# Editing a nanobody against the lepA carrier domain

The surface this nanobody covers is a patch of helices and loops on the carrier domain of lepA, a hybrid PKS-NRPS synthetase from Aspergillus flavus. Leucines, valines and prolines supply nonpolar surface, while serines, aspartates, an arginine and exposed backbone offer polar partners.

Target sequence: EGTDVLLRCFAAKLEAMLSLATNSVNVNMPLLDIGVDSLLAVEIRQWFLTKLYVDIPVLKVLSGDTVVEICAEAIQKF

Starting nanobody (VHH, 119 residues): QVQLQESGGGLVQAGGSLRLSCAASGITISNKLVAWYRQTPGKQRERIAIIIIGGKMYYVDSVKGRFTISRDDAKNTMYLQMNSLIPEDTAVYYCNLIEATDYDAINFWGRGTQVTVSS

Co-folded model of the target and the binder:
């Protein structure tokens, strides 16, 4: 439901930022393994702030969490 | 006056090994993330290994099992052990120190060291 919508949206954002093929992101893979670096981590924080009005800190994005885990934190703070 | 200085690059035969070192001055590496990047001509710099806060390590698939990142906070130095080298590993290698907070990340970069793997 709402969780599934957020997962798809965030995965699509990651695909766009990293120039990956559509539907190529494994949501159970750590962001670091998908290719997120420190510059993208700042951009991801801004994406959550501007689109969802939630703060997912840069340190959390760089913590080794998966797409699923980051989205779960975002929903908790919504 | 922050400086990161790589050493240990050079020419090596395929199948060989190299150990890269990166010494930091003007900043401590403690409590920061450490990473190695590489860049081939005409391509974007890619992160190949990182140690995050807490010590967990992540590698891109192309180097998993062959490269090992490590750090020695007492010597203020990070390392990349490169084994089973192949010509595709030929690149300039950069060390990267990341000072991250909840709000931002500040990157410090080395000047790079050339690694050339001959067939």
């Amino acid at each position: 439901e709402g969780t599934d919508v957020l997962l798809r949206c965030f995965a699509a954002k990651l695909e766009a930022m990293l120039s990956l093929a559509t539907n190529s992101v494994n949501v159970n893979m750590p962001l670091l393994d998908i290719g997120v670096d420190s510059l993208l981590a700042v951009e991801i924080r801004q994406w959550f702030l501007t689109k969802l009005y939630v703060d997912i800190p840069v340190l959390k994005v760089l913590s080794g969490d998966t797409v699923v885990e980051i989205c779960a934190e975002a929903i908790q703070k919504f | 006056q922050v400086q990161l200085q790589e050493s240990g690059g050079g020419l090596v035969q395929a199948g060989g090994s190299l150990r890269l070192s990166c010494a930091a001055s003007g900043i401590t590496i403690s409590n920061k993330l450490v990473a190695w990047y590489r860049q081939t001509p005409g391509k974007q710099r890619e992160r190949i290994a990182i140690i995050i806060i807490g010590g967990k390590m992540y590698y891109v698939d192309s180097v998993k099992g062959r490269f090992t990142i490590s750090r020695d906070d007492a010597k203020n130095t990070m390392y990349l052990q490169m084994n089973s080298l192949i010509p595709e590993d030929t690149a300039v290698y950069y060390c990267n120190l990341i000072e991250a907070t909840d709000y931002d990340a500040i990157n410090f970069w080395g000047r790079g060291t050339q690694v050339t793997v001959s067939s």

Numbering is sequential along each chain and follows no antibody scheme. All structures and binding changes here are computed predictions, not laboratory measurements.

At the start, all three of the binder's recognition loops (CDRs) touch the target. In CDR1, L33 rests on target L62. In CDR2, I52 meets target L32 and S63, and Y58 covers target P30, L32, D33 and G64. CDR3 runs along target P57, V58 and L59 and reaches target R45 and S38. From the binder's framework, R47 hydrogen-bonds to the backbone of target L32 and V36.

Each trial edits the best design so far, called the working design, and is compared with it.

## Trial 1: Y103E

By the model's reckoning, the Y103E variant is a stronger binder than the starting design. Both the old tyrosine and the new glutamate at this CDR3 position lie against target R45. Glutamate brings a negative charge to the positive arginine, which plausibly explains the gain. The edit is kept.

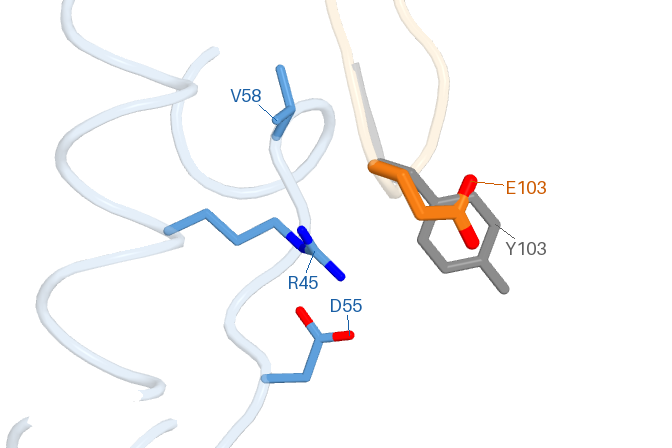
Y103E with target R45, D55 and V58, showing the old side chain in gray, the new one in orange and target residues in blue. These views use one predicted model apiece and draw its polar contacts as dashes; some don't hold up in repeat predictions, and the text doesn't count them.

## Trial 2: L33I

With L33I, predicted binding deteriorates relative to the working design. This CDR1 residue touches target L62 before and after. Isoleucine matches leucine in size and nonpolar character but branches closer to the backbone, so the cost probably comes from shape. The binder keeps L33.

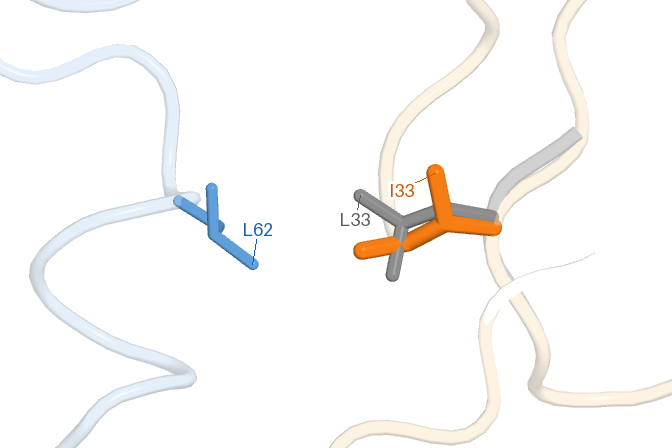
The binder's L33I edit beside target L62.

## Trial 3: T101P/D104P

The expectation is that T101P/D104P greatly weakens binding. In CDR3, T101 makes a backbone-to-backbone hydrogen bond with target L59, while D104 only grazes target V42 and V58. The variant cannot be placed reliably, so its contacts are unknown. Proline restricts the backbone and lacks an amide hydrogen, which could disrupt the loop, but neither edit can be blamed alone. Both are dropped.

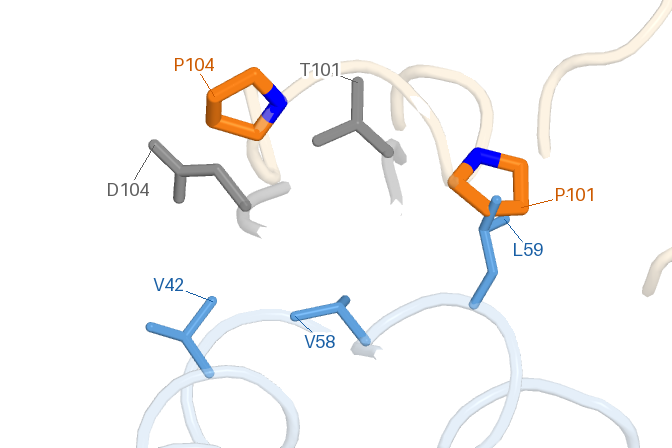
T101P/D104P laid onto the earlier design's pose, with target V42, V58 and L59.

## Trial 4: A105Y

Carrying A105Y, the nanobody is predicted to bind far worse than the working design. The small CDR3 alanine sits against target S38, and with tyrosine there is no trustworthy arrangement of the complex. A likely reading is that a space suited to a methyl group cannot take an aromatic ring. A105 stays.

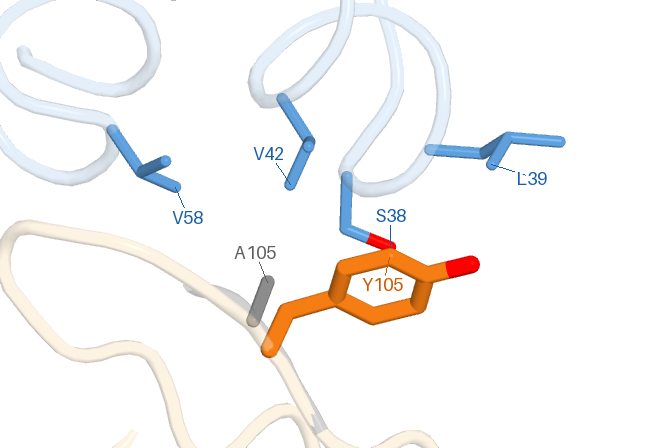
A105Y with target S38, L39, V42 and V58.

## Trial 5: E103D

As modelled, the E103D variant is a weaker binder than the working design. The CDR3 glutamate lies against target R45, whereas aspartate only brushes target R45 and V58. The charge is the same but the side chain is one carbon shorter, suggesting that reach matters too. E103 remains.

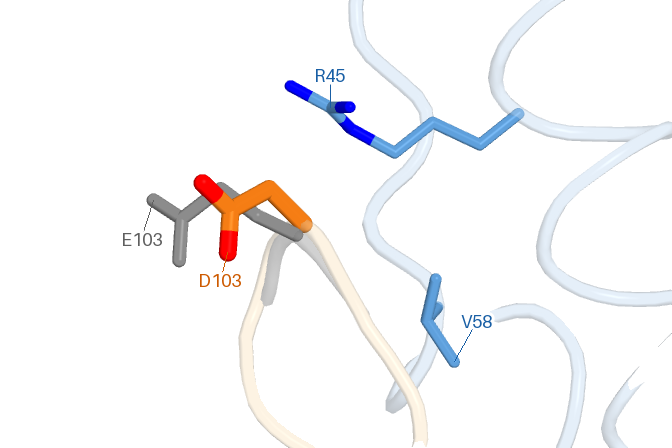
E103D with target R45 and V58.

## Trial 6: I52N

For I52N, computed binding falls below that of the working design. The CDR2 isoleucine contacts target L32 and S63. Asparagine instead hydrogen-bonds to the backbone of S63, and binder I50 takes up contact with target L32. A new hydrogen bond need not be a net gain, since an amide must give up water to form it, and that cost may dominate here. The edit is discarded.

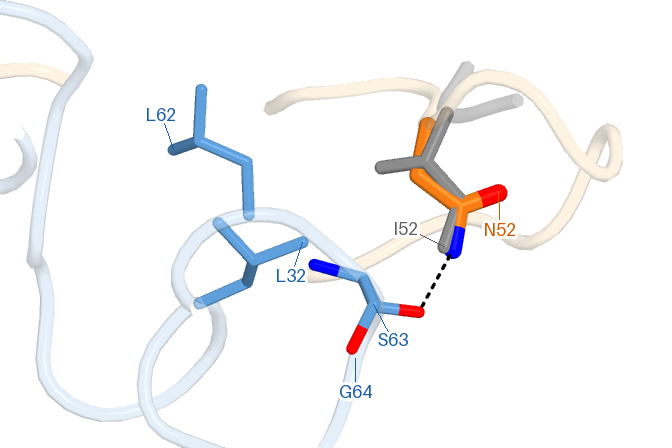
I52N with target L32, L62, S63 and G64.

## Trial 7: L33N

The prediction is that L33N sharply weakens binding. Leucine at this CDR1 position offers a nonpolar face to target L62, while the asparagine variant has no dependable placement. Taken with the isoleucine result, this suggests that both leucine's shape and its hydrophobicity count. Leucine is retained.

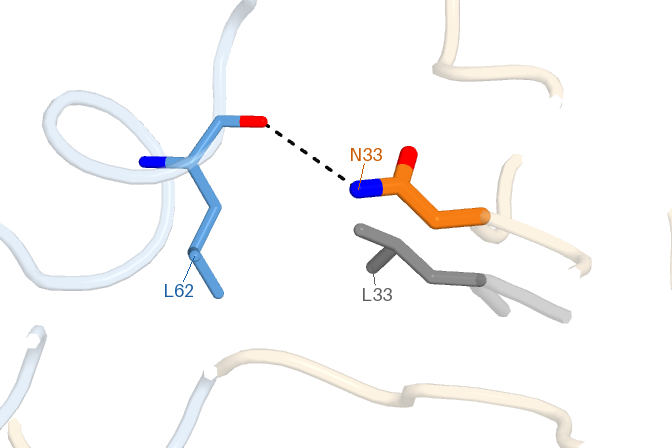
The binder's L33N edit beside target L62.

## Trial 8: Y58F/D104Y

Carrying Y58F/D104Y, the nanobody is expected to bind better than the working design. In CDR2, phenylalanine lacks tyrosine's hydroxyl but keeps the ring against target P30, L32 and G64. In CDR3, Y104 skims target V42 and V58 as lightly as aspartate does. Elsewhere, binder I52 loses its contact with target L32.

Shedding a hydroxyl near nonpolar surface might help, as might removing a charge from CDR3, but the contacts do not explain the gain or assign it to either edit. Both are carried forward.

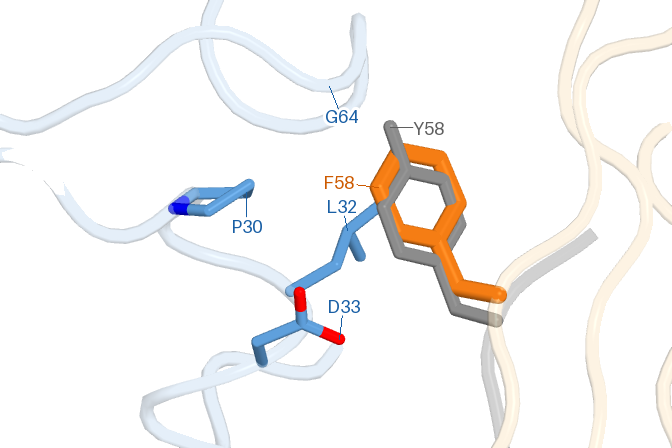
The binder's Y58F edit with target P30, L32, D33 and G64.

## Trial 9: T101V

By the model's estimate, the T101V variant is a far weaker binder than the working design. At this stage the CDR3 threonine makes only glancing contact with target V58 and L59, and the valine variant's position on the target is uncertain. Valine has nearly the same shape, with a methyl in place of the hydroxyl, and the contacts leave so large a loss unexplained. T101 stays.

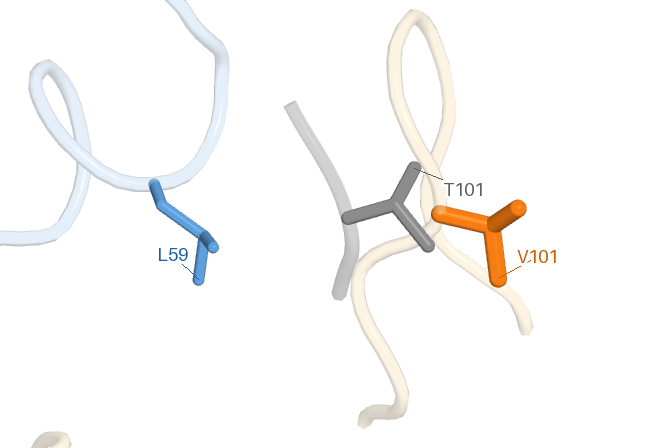
T101V laid onto the earlier design's pose, with target L59.

## Trial 10: D102W

With D102W, predicted binding declines relative to the working design. In CDR3, D102 rests on target P57 and uses its backbone to hydrogen-bond with target R45 and the backbone of target V58. Tryptophan preserves all of this and adds packing and a hydrogen bond with target D55. Extra contacts do not ensure a better design: losing a negative charge near R45, or accommodating the bulky ring, may outweigh them. D102 is retained.

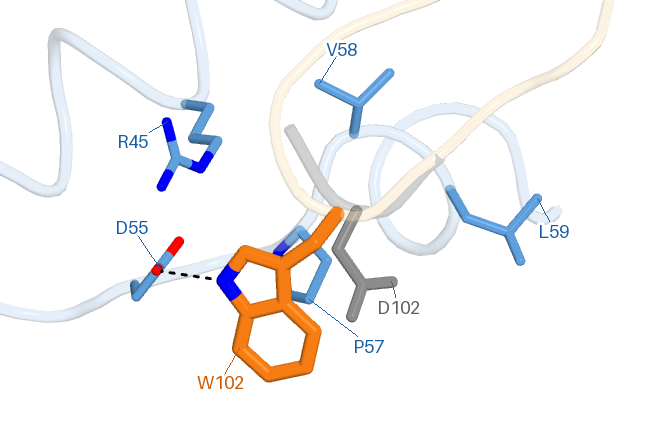
D102W with target R45, D55, P57, V58 and L59.

## Trial 11: F58H

The expectation is that F58H weakens binding by a large margin. The CDR2 phenylalanine covers target P30, L32 and G64, while histidine keeps P30 and L32 but loses G64. Its smaller, more polar ring is probably a poor match for this largely nonpolar patch. The binder keeps F58.

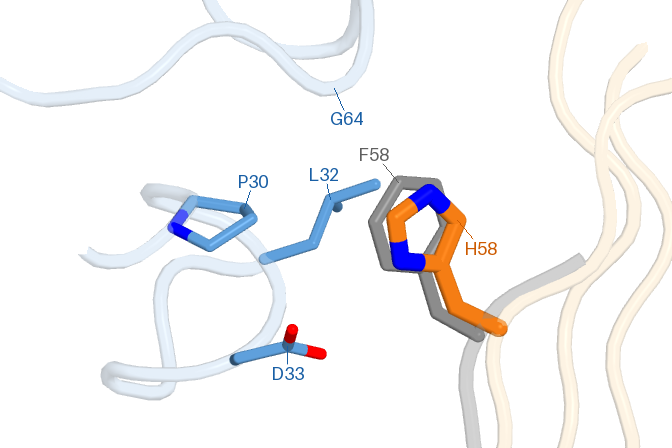
The binder's F58H edit with target P30, L32, D33 and G64.

## Trial 12: I52T

Carrying I52T, the nanobody is predicted to bind better than the working design. Threonine maintains the CDR2 contact with target S63, and binder K56 gains a salt bridge to target D65. Unlike asparagine, threonine keeps isoleucine's branch next to the backbone, and its compact, partly polar side chain may suit the serine it touches. The salt bridge may also contribute. T52 joins the working design.

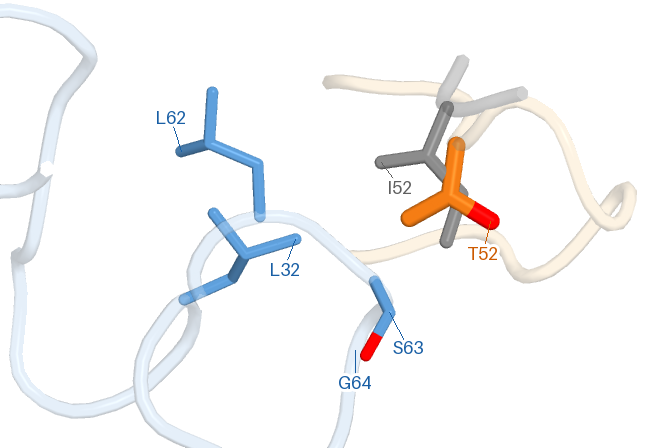
I52T with target L32, L62, S63 and G64.

## Trial 13: N107D

As modelled, the N107D variant is a stronger binder than the working design. Both residues hydrogen-bond from CDR3 to target S38. They are similar in size, but a charged carboxylate can be a better acceptor for a serine hydroxyl, a plausible source of the gain. The salt bridge from binder K56 to target D65 disappears, so it seems dispensable. D107 is kept.

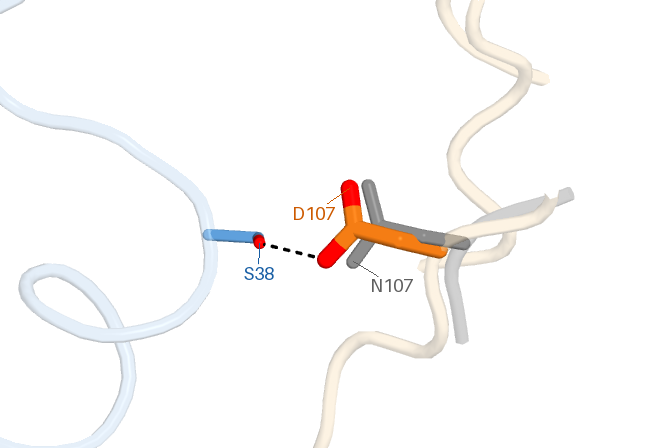
N107D beside target S38.

## Trial 14: T101H

For T101H, computed binding stays about level with the working design. Here the CDR3 threonine again shows its backbone hydrogen bond to the backbone of target L59. Histidine preserves it, though binder A105 loses contact with target S38. A bond between backbones can survive a change of side chain, which may account for the tolerance. With no clear gain, T101 stays.

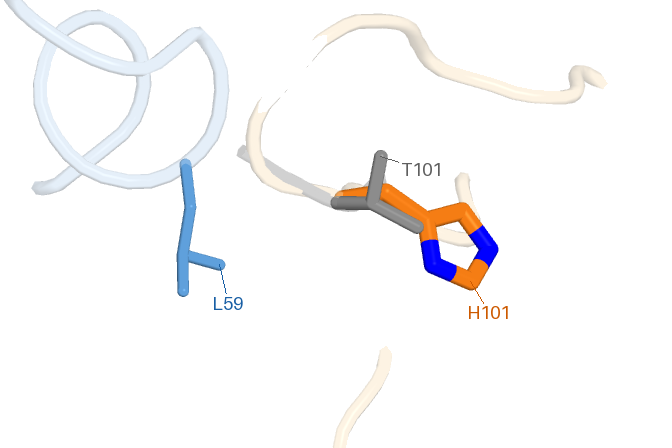
T101H beside target L59.

## Trial 15: I53V

The prediction is that I53V leaves binding essentially unchanged. This CDR2 isoleucine scarcely reaches target L59, whereas valine settles against it. The closer contact brings no evident benefit, suggesting that either branched nonpolar residue serves. The working design keeps I53.

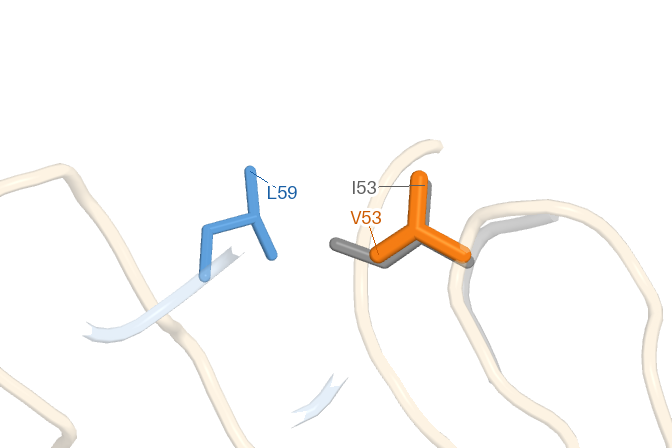
I53V beside target L59.

## Trial 16: T52R

Carrying T52R, the nanobody is expected to bind far worse than the working design. Threonine fits against target S63, but the arginine variant yields no reliable bound structure. Arginine is charged and much longer than the other residues tried at this CDR2 position, so crowding or burial of its charge is a reasonable inference. T52 remains.

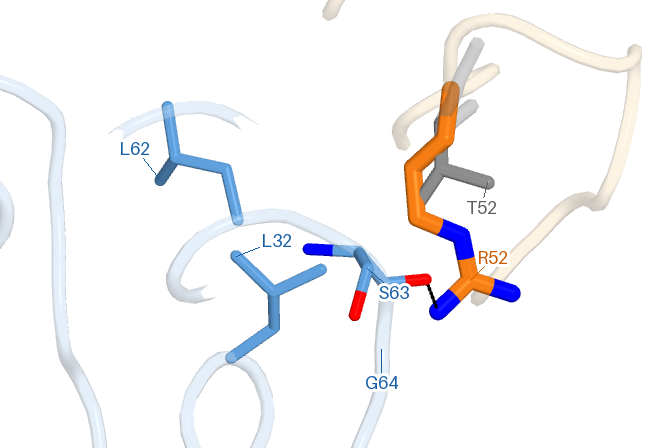
T52R with target L32, L62, S63 and G64.

## Trial 17: D107S

By the model's reckoning, the D107S variant is a weaker binder than the working design. Serine still hydrogen-bonds from CDR3 to target S38. Asparagine, aspartate and serine all make this bond, so aspartate's advantage over both probably lies in its charge. D107 stays.

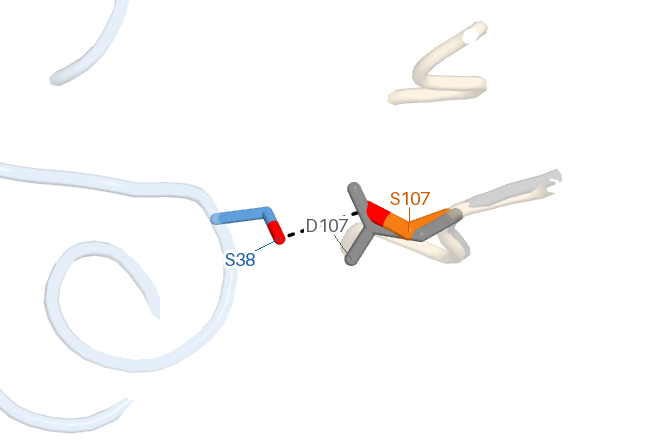
D107S beside target S38.

## Trial 18: T101G

With T101G, predicted binding is about the same as in the working design. The hydrogen bond from the CDR3 backbone to that of target L59 persists, and binder L33 regains a contact with target L62 that has lapsed along the way. Since glycine and histidine both serve, threonine's side chain appears unnecessary, and loss of its hydroxyl cannot alone explain the valine result. The edit is not adopted.

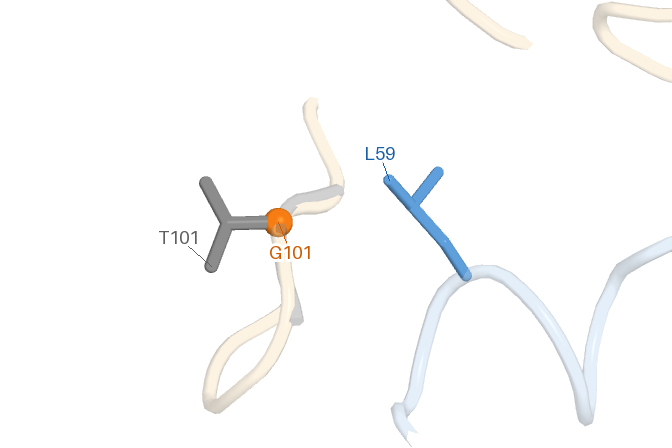
T101G beside target L59.

## The final design

The best design overall is the one from trial 13, carrying I52T/Y58F/Y103E/D104Y/N107D. It is predicted to bind far better than the start, and its interface is modelled with confidence.

Final sequence: QVQLQESGGGLVQAGGSLRLSCAASGITISNKLVAWYRQTPGKQRERIAIITIGGKMFYVDSVKGRFTISRDDAKNTMYLQMNSLIPEDTAVYYCNLIEATDEYAIDFWGRGTQVTVSS

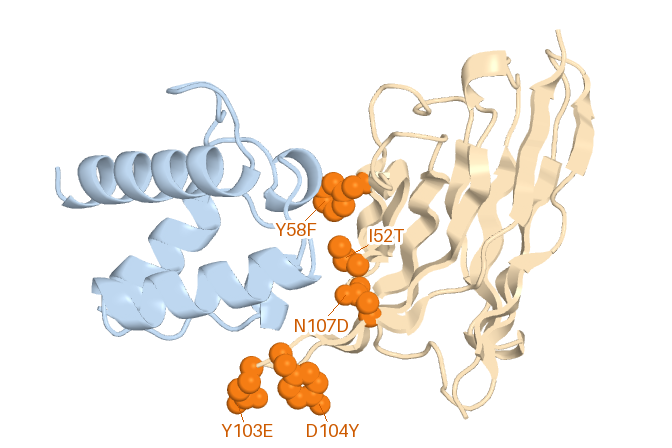
The whole final complex, with the target pale blue, the binder pale orange and side chains that differ from the start as orange spheres.

## What this target wants from a binder

The predictions favor a CDR3 whose backbone at positions 101 and 102 pairs with that of target L59 and V58, with binder A100 against L59 and D102 against target P57. Threonine, histidine and glycine all suit position 101. Two acidic side chains are preferred: glutamate at 103, long enough to lie along target R45, and aspartate at 107, bonded to target S38. A small residue, alanine, fits beside that serine at binder position 105.

In CDR2, the predictions favor a compact threonine at 52 against target S63 and a largely nonpolar aromatic ring at 58 over target P30, L32, D33 and G64. Phenylalanine's advantage over tyrosine there is seen only together with D104Y. Binder I50 and framework R47 also engage target L32, though neither is tested by an edit. In CDR1, leucine is preferred at 33, even though its contact with target L62 comes and goes.

The predictions argue against bulky replacements at binder positions 52, 102 and 105, asparagine at 33 or 52, isoleucine at 33, histidine at 58, valine at 101, and paired prolines at 101 and 104. They also disfavor shortening the acid at 103 or removing the charge at 107. On this surface, they reward side chains of suitable size, reach and polarity more consistently than they reward added contacts.